# Reading a minibinder interface, edit by edit

The target is a DUF2622 domain-containing protein from Erwiniaceae: MASFNISIELRGEDDAAADYRRLRSKMSEHGFRHSVSDKTGTHFRLPRDEYTWSGYATRHEVLDKVYLILVEFIPDPGVMVTEAAGRAWRGLKEIDLS

The starting design is an 87-residue minibinder: METRAELDRRLYRIYRRLYIVAIKIVMRRAAETGDIAELDRNFREMQRRQRRLYEEAKAGRIPDLEAAMLDLLEAEFGGGEVERFLN

The site combines helices and loops. The target's helices supply hydrophobic Y67, L68, V71 and F73, along with charged D19, R22, D64 and E72. Its loops supply R11, G12, E13 and D14 in one stretch, and I74, P75, D76 and P77 in another.

All structures and binding outcomes here are computational estimates, and none has been measured. Each design is made from, and compared with, the best one so far, called the parent.

## Design 1: Y12L

Y12L, in the binder's first helix, is a predicted regression from the parent. Neither version can be placed reliably on the target, so contacts cannot explain the difference. The binder keeps Y12.

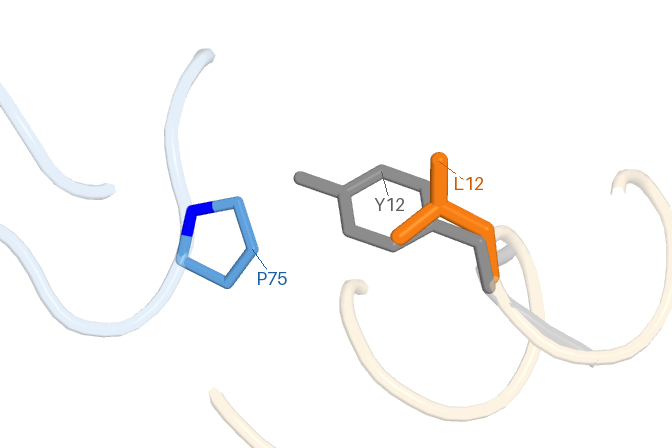
Y12L near target P75, with the old binder laid onto the new pose, the old side chain gray, the new one orange and target residues blue. In every panel, a dashed line is a polar contact in that particular model; a bond that most other predictions lack is treated as absent in the text.

## Design 2: Q47W

Were the binder to take on Q47W in its second helix, the expected result would be weaker binding. A polar amide becomes a bulky aromatic, but with the binding mode still uncertain, the cause is unclear. Binder Q47 stays.

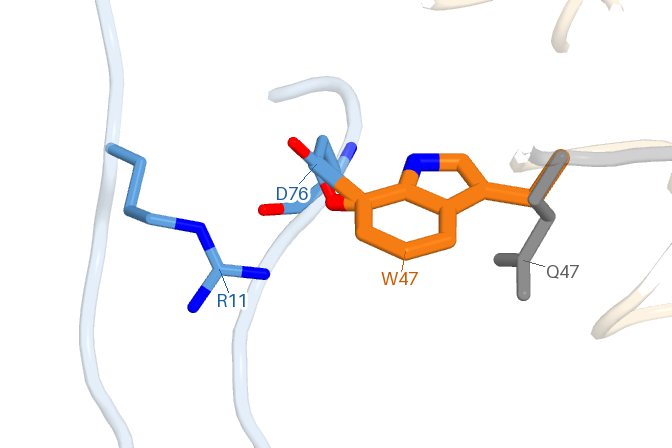
Q47W with target R11 and D76, the old binder overlaid on the new pose.

## Design 3: Y15F

Y15F modifies the first helix, and predicted affinity falls. The edit removes only a hydroxyl, suggesting that this group matters, although there is no trustworthy pose to reveal a partner. The starting design remains the parent.

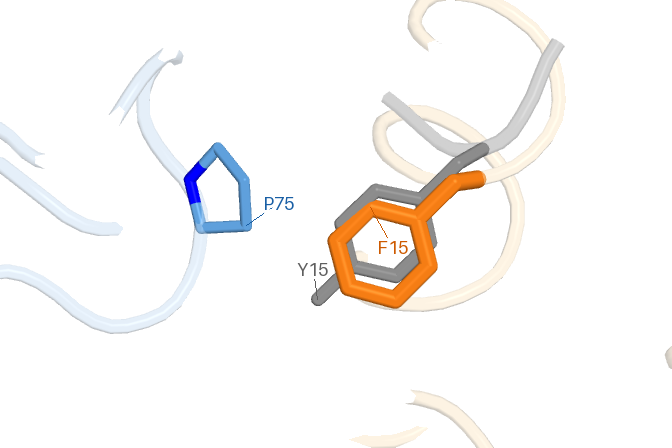
Y15F beside target P75.

## Design 4: Y19W+D40I+R44Q

Assessed with Y19W+D40I+R44Q, the binder outperforms the parent in the predictions, and it now adopts a well-defined pose. On the first helix, binder W19 rests against target V71 and P75 and hydrogen-bonds to the V71 backbone. On the second, binder I40 meets target D64 and L68, while binder Q44 grazes target Y67.

Tryptophan offers both a broad nonpolar face and a hydrogen-bond donor, and replacing binder D40 plausibly avoids repulsion from target D64. No single edit can take the credit, and all three carry forward.

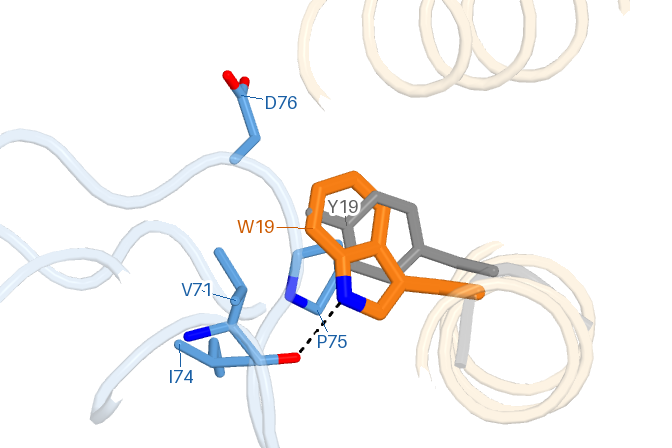
Y19W among target V71, I74, P75 and D76.

## Design 5: Y12H

When Y12H is introduced into the parent, modelled binding is greatly weakened. Binder Y12 lies across target G12, E13, D14 and P75, bridging both loops, whereas the histidine version has no dependable placement. The smaller, more polar ring probably cannot cover the same surface, and leucine may also have fallen short on size. Tyrosine stays.

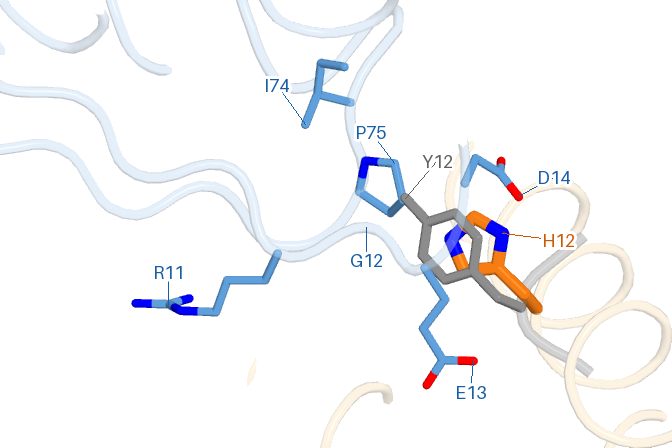
Y12H with target R11 through D14, I74 and P75.

## Design 6: I40M

With I40M, the binder is predicted to grip the target about as well as before. Binder I40 touches target D64 and L68, while methionine retains only L68. A hydrophobic side chain reaching that leucine may be enough. The parent keeps I40.

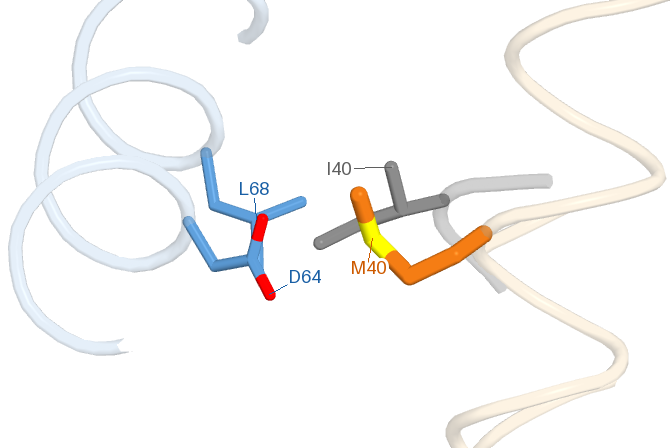
I40M next to target D64 and L68.

## Design 7: V26L

V26L, in the first helix, is a large predicted improvement on the parent. Neither side chain makes lasting contact with the target, so look at the rest of the interface. Binder M27 gains contact with target E72, binder F43 reaches target L68, and binder Q47 trades its hydrogen bond to target Y67 for one to the target's D76 backbone.

Leucine favors helices more than valine does, and it may also adjust how the binder's helices fit together. Either could position other side chains better. L26 carries forward.

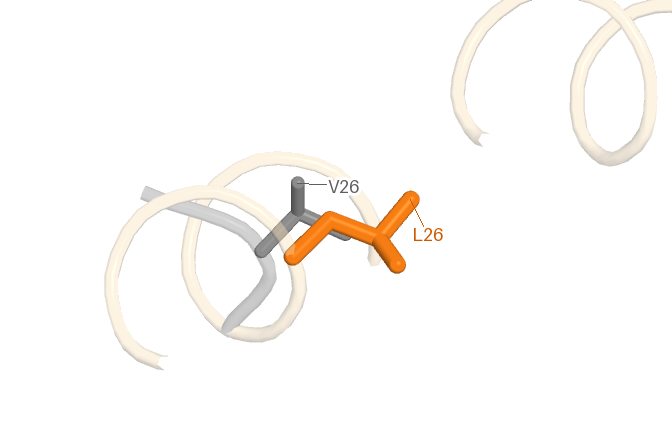
V26L, with no target residue near enough to draw.

## Design 8: Q44I

Were the binder to adopt Q44I, the computed result would be a decline in binding. Both side chains only brush target Y67 from the second helix, so the contacts leave this result unexplained. The edit is dropped.

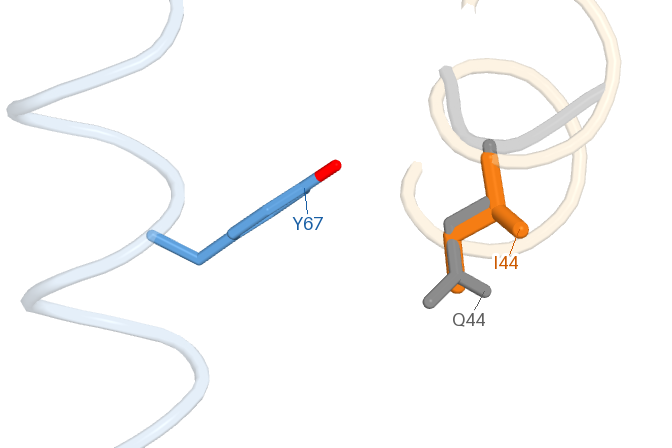
Q44I beside target Y67.

## Design 9: F43V

F43V alters the second helix, and predicted affinity rises. Binder F43 contacts target Y67, L68 and V71. Valine keeps Y67 and V71, while binder M27 and L39 take over the contact with target L68. The smaller side chain may let its neighbors settle against the target helix.

Elsewhere, binder D8 no longer sits near the like charge of target E13. The gain comes despite losing a salt bridge from binder R16 to target D14 and one hydrogen bond from binder Q47 to target D76. This design becomes the parent.

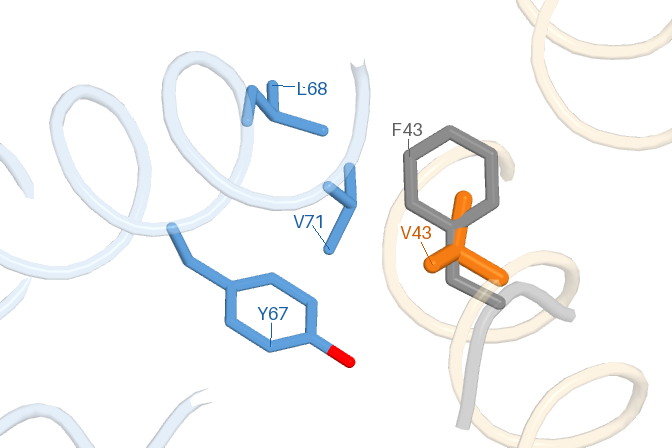
F43V with target Y67, L68 and V71.

## Design 10: M27K

Assessed with M27K, the binder is predicted to perform like the parent. From the first helix, lysine preserves methionine's packing against target L68 and E72, adding a hydrogen bond to the L68 backbone and a salt bridge with E72. Binder R16 also pairs with target D14, while binder I23 loses target E72. The cost of stripping water from charged groups may cancel the new attractions. Binder M27 stays.

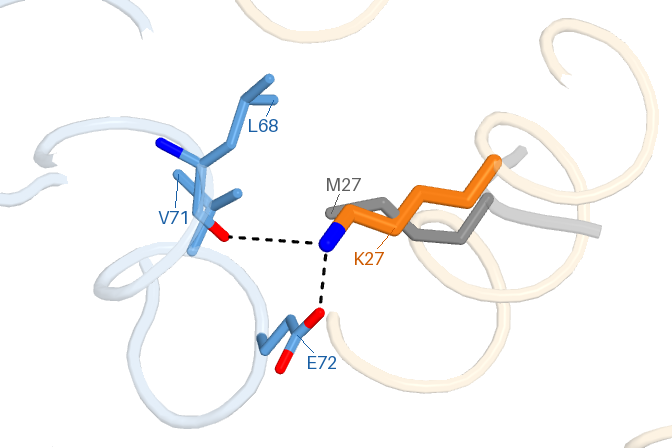
M27K near target L68, V71 and E72.

## Design 11: Y12F+I20V+Y54G

When Y12F+I20V+Y54G is introduced, predicted binding is sharply weakened. Binder F12 keeps tyrosine's loop contacts and adds target R11, and binder position 20 remains marginal. On the second helix, binder G54 loses the hydrogen bond that tyrosine makes to target E13, and binder Q47 switches from the target's D76 backbone to its Y67.

Glycine also tends to destabilize helices, making Y54G a reasonable suspect, but the effects of the three edits cannot be separated. None is kept.

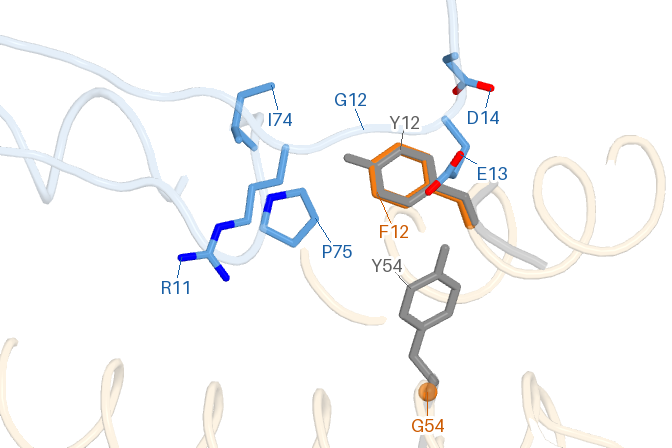
Y12F and Y54G with target R11 through D14, I74 and P75.

## Design 12: Q44M

With Q44M, the binder's modelled grip is about the same. Glutamine in the current parent leans on target Y67, as does methionine. Both are flexible and unbranched near the backbone, which may suit this helical position better than the isoleucine tried earlier. Binder Q44 is retained.

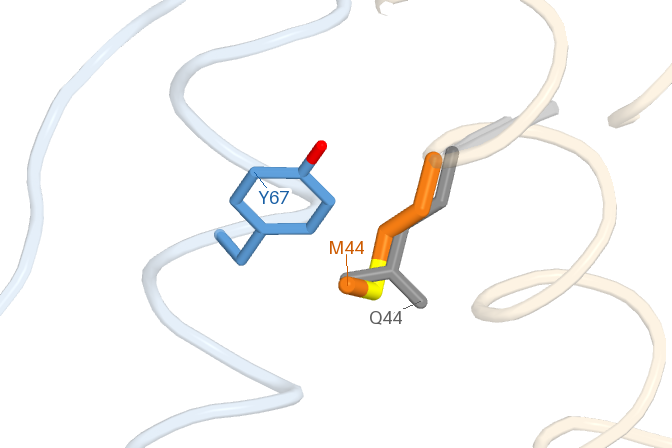
Q44M alongside target Y67.

## Design 13: R9I

R9I, in the first helix, brings essentially no predicted change from the parent. Binder R9 lies against target D14, whereas isoleucine only skims target E13 and D14. A salt bridge gained between binder R16 and target D14 may compensate, or the original contact may contribute little. The parent is unchanged.

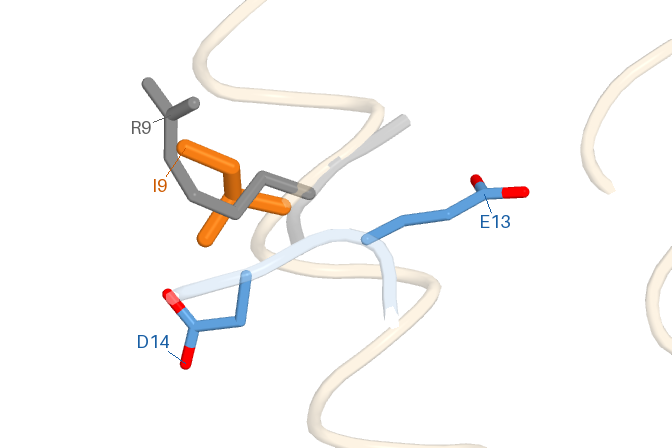
R9I near target E13 and D14.

## Design 14: W19F+I40S+K58R

Were the binder to take on W19F+I40S+K58R, binding would be expected to weaken. Binder F19 fits against target V71, I74 and P75, but lacks tryptophan's hydrogen bonds to the V71 and I74 backbone. Binder S40 hydrogen-bonds to target D64 but gives up packing against target Y67 and L68. On the second helix, binder R58 preserves lysine's salt bridge with target E13.

The losses at binder positions 19 and 40 are the likelier causes, though neither is isolated. All three edits are set aside.

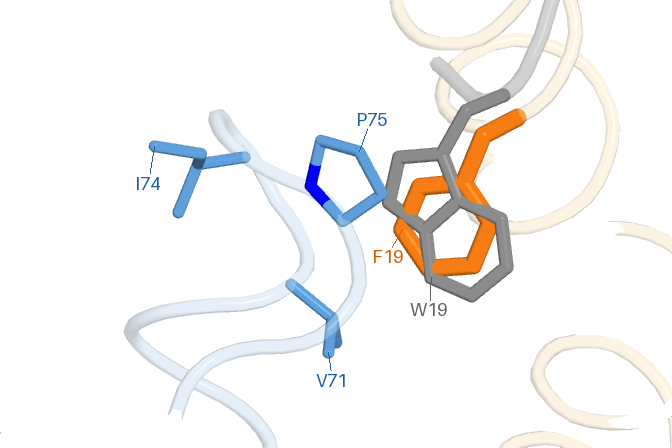
W19F with target V71, I74 and P75.

## Design 15: I20D

I20D modifies the first helix, and computed affinity holds steady. Binder I20 only grazes target E72 and F73, and aspartate scarcely reaches E72, which may be why the like charge is tolerated. Several contacts shift elsewhere, including the loss of binder W19's hydrogen bond to the target I74 backbone, without a net effect. Binder I20 stays.

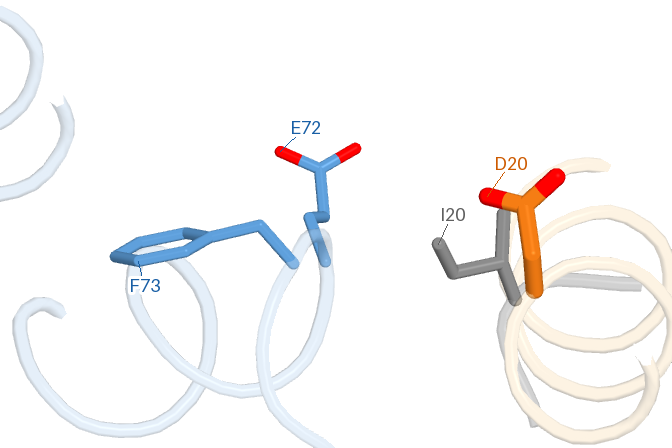
I20D beside target E72 and F73.

## Design 16: Y15N+R16N+I23R

Assessed with Y15N+R16N+I23R, the binder is predicted to underperform the parent by a wide margin. In the parent, binder Y15 and R16 both touch target P75, and R16 forms a salt bridge with target D19 despite the nearby positive charge of target R22. Binder I23 covers target V71 and E72.

The edited binder has no reliable pose. Disrupting so much of the first helix's binding face probably explains this, though each edit's share is unknown. None carries forward.

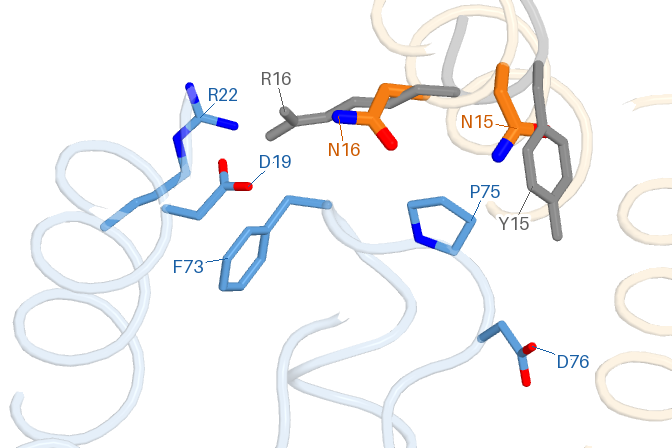
R16N and Y15N with target D19, R22, F73, P75 and D76.

## Design 17: V43W

When V43W enters the parent, predicted binding is much weaker. Tryptophan retains valine's contacts with target Y67 and V71 and adds a hydrogen bond to Y67, while binder Y15 and W19 gain contact with target D76. However, binder R13 loses its packing against target D14, binder I23 leaves target E72, and binder W19 loses its bond to the target I74 backbone.

The bulky ring probably displaces the binder, consistent with valine also beating phenylalanine here. Binder V43 stays.

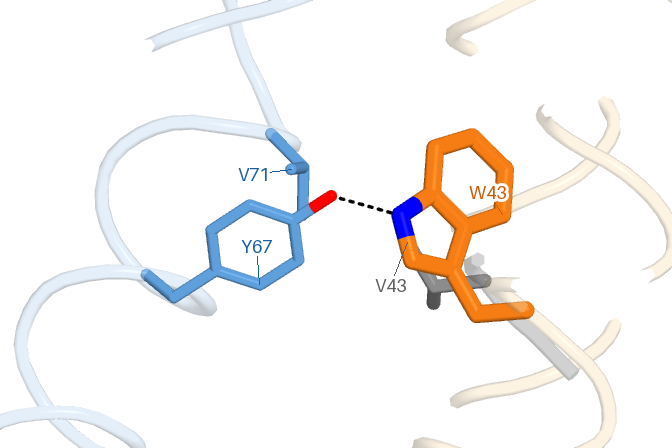
V43W against target Y67 and V71.

## The best design

Design 9 is the best overall, with predicted binding far better than that of the start. It carries Y19W+V26L+D40I+F43V+R44Q.

Its sequence is: METRAELDRRLYRIYRRLWIVAIKILMRRAAETGDIAELIRNVQEMQRRQRRLYEEAKAGRIPDLEAAMLDLLEAEFGGGEVERFLN

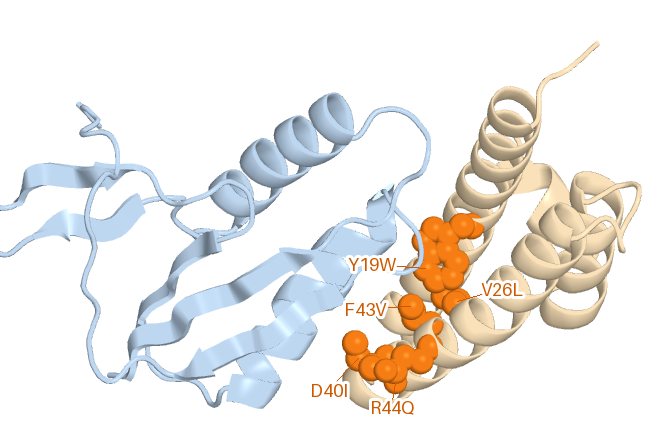
The final complex, with the target pale blue, the binder pale orange and side chains that differ from the start as orange spheres.

## What this target wants from a binder

The predictions favor a first helix that presents aromatics to the target's loops: binder Y12 across both loops, Y15 on target P75, and W19 on target V71 and P75 with hydrogen bonding to the backbone. Single edits support both tyrosines, while the case for tryptophan rests on combined edits.

Against the target's Y67, L68 and V71, they favor moderately sized hydrophobic side chains, supplied by binder I23, M27, L39, I40 and V43. Methionine also serves at binder position 40, and lysine at 27. Leucine is strongly favored over valine at binder position 26, even without steady target contact.

Polar partners meet the acidic residues in the final model: binder R13 with target D14, binder R16 with target D19, binder Q47 and R51 with target D76, and binder Y54 and K58 with target E13. Their individual worth is mostly untested, and extra salt bridges do not guarantee a gain. Binder positions 9 and 20 appear more forgiving.

On the binder, the predictions argue against large aromatics at 43, tryptophan at 47, isoleucine at 44, and replacing Y12 or Y15. Less directly, they discourage small polar residues at 40, glycine at 54, and changing 15, 16 and 23 together.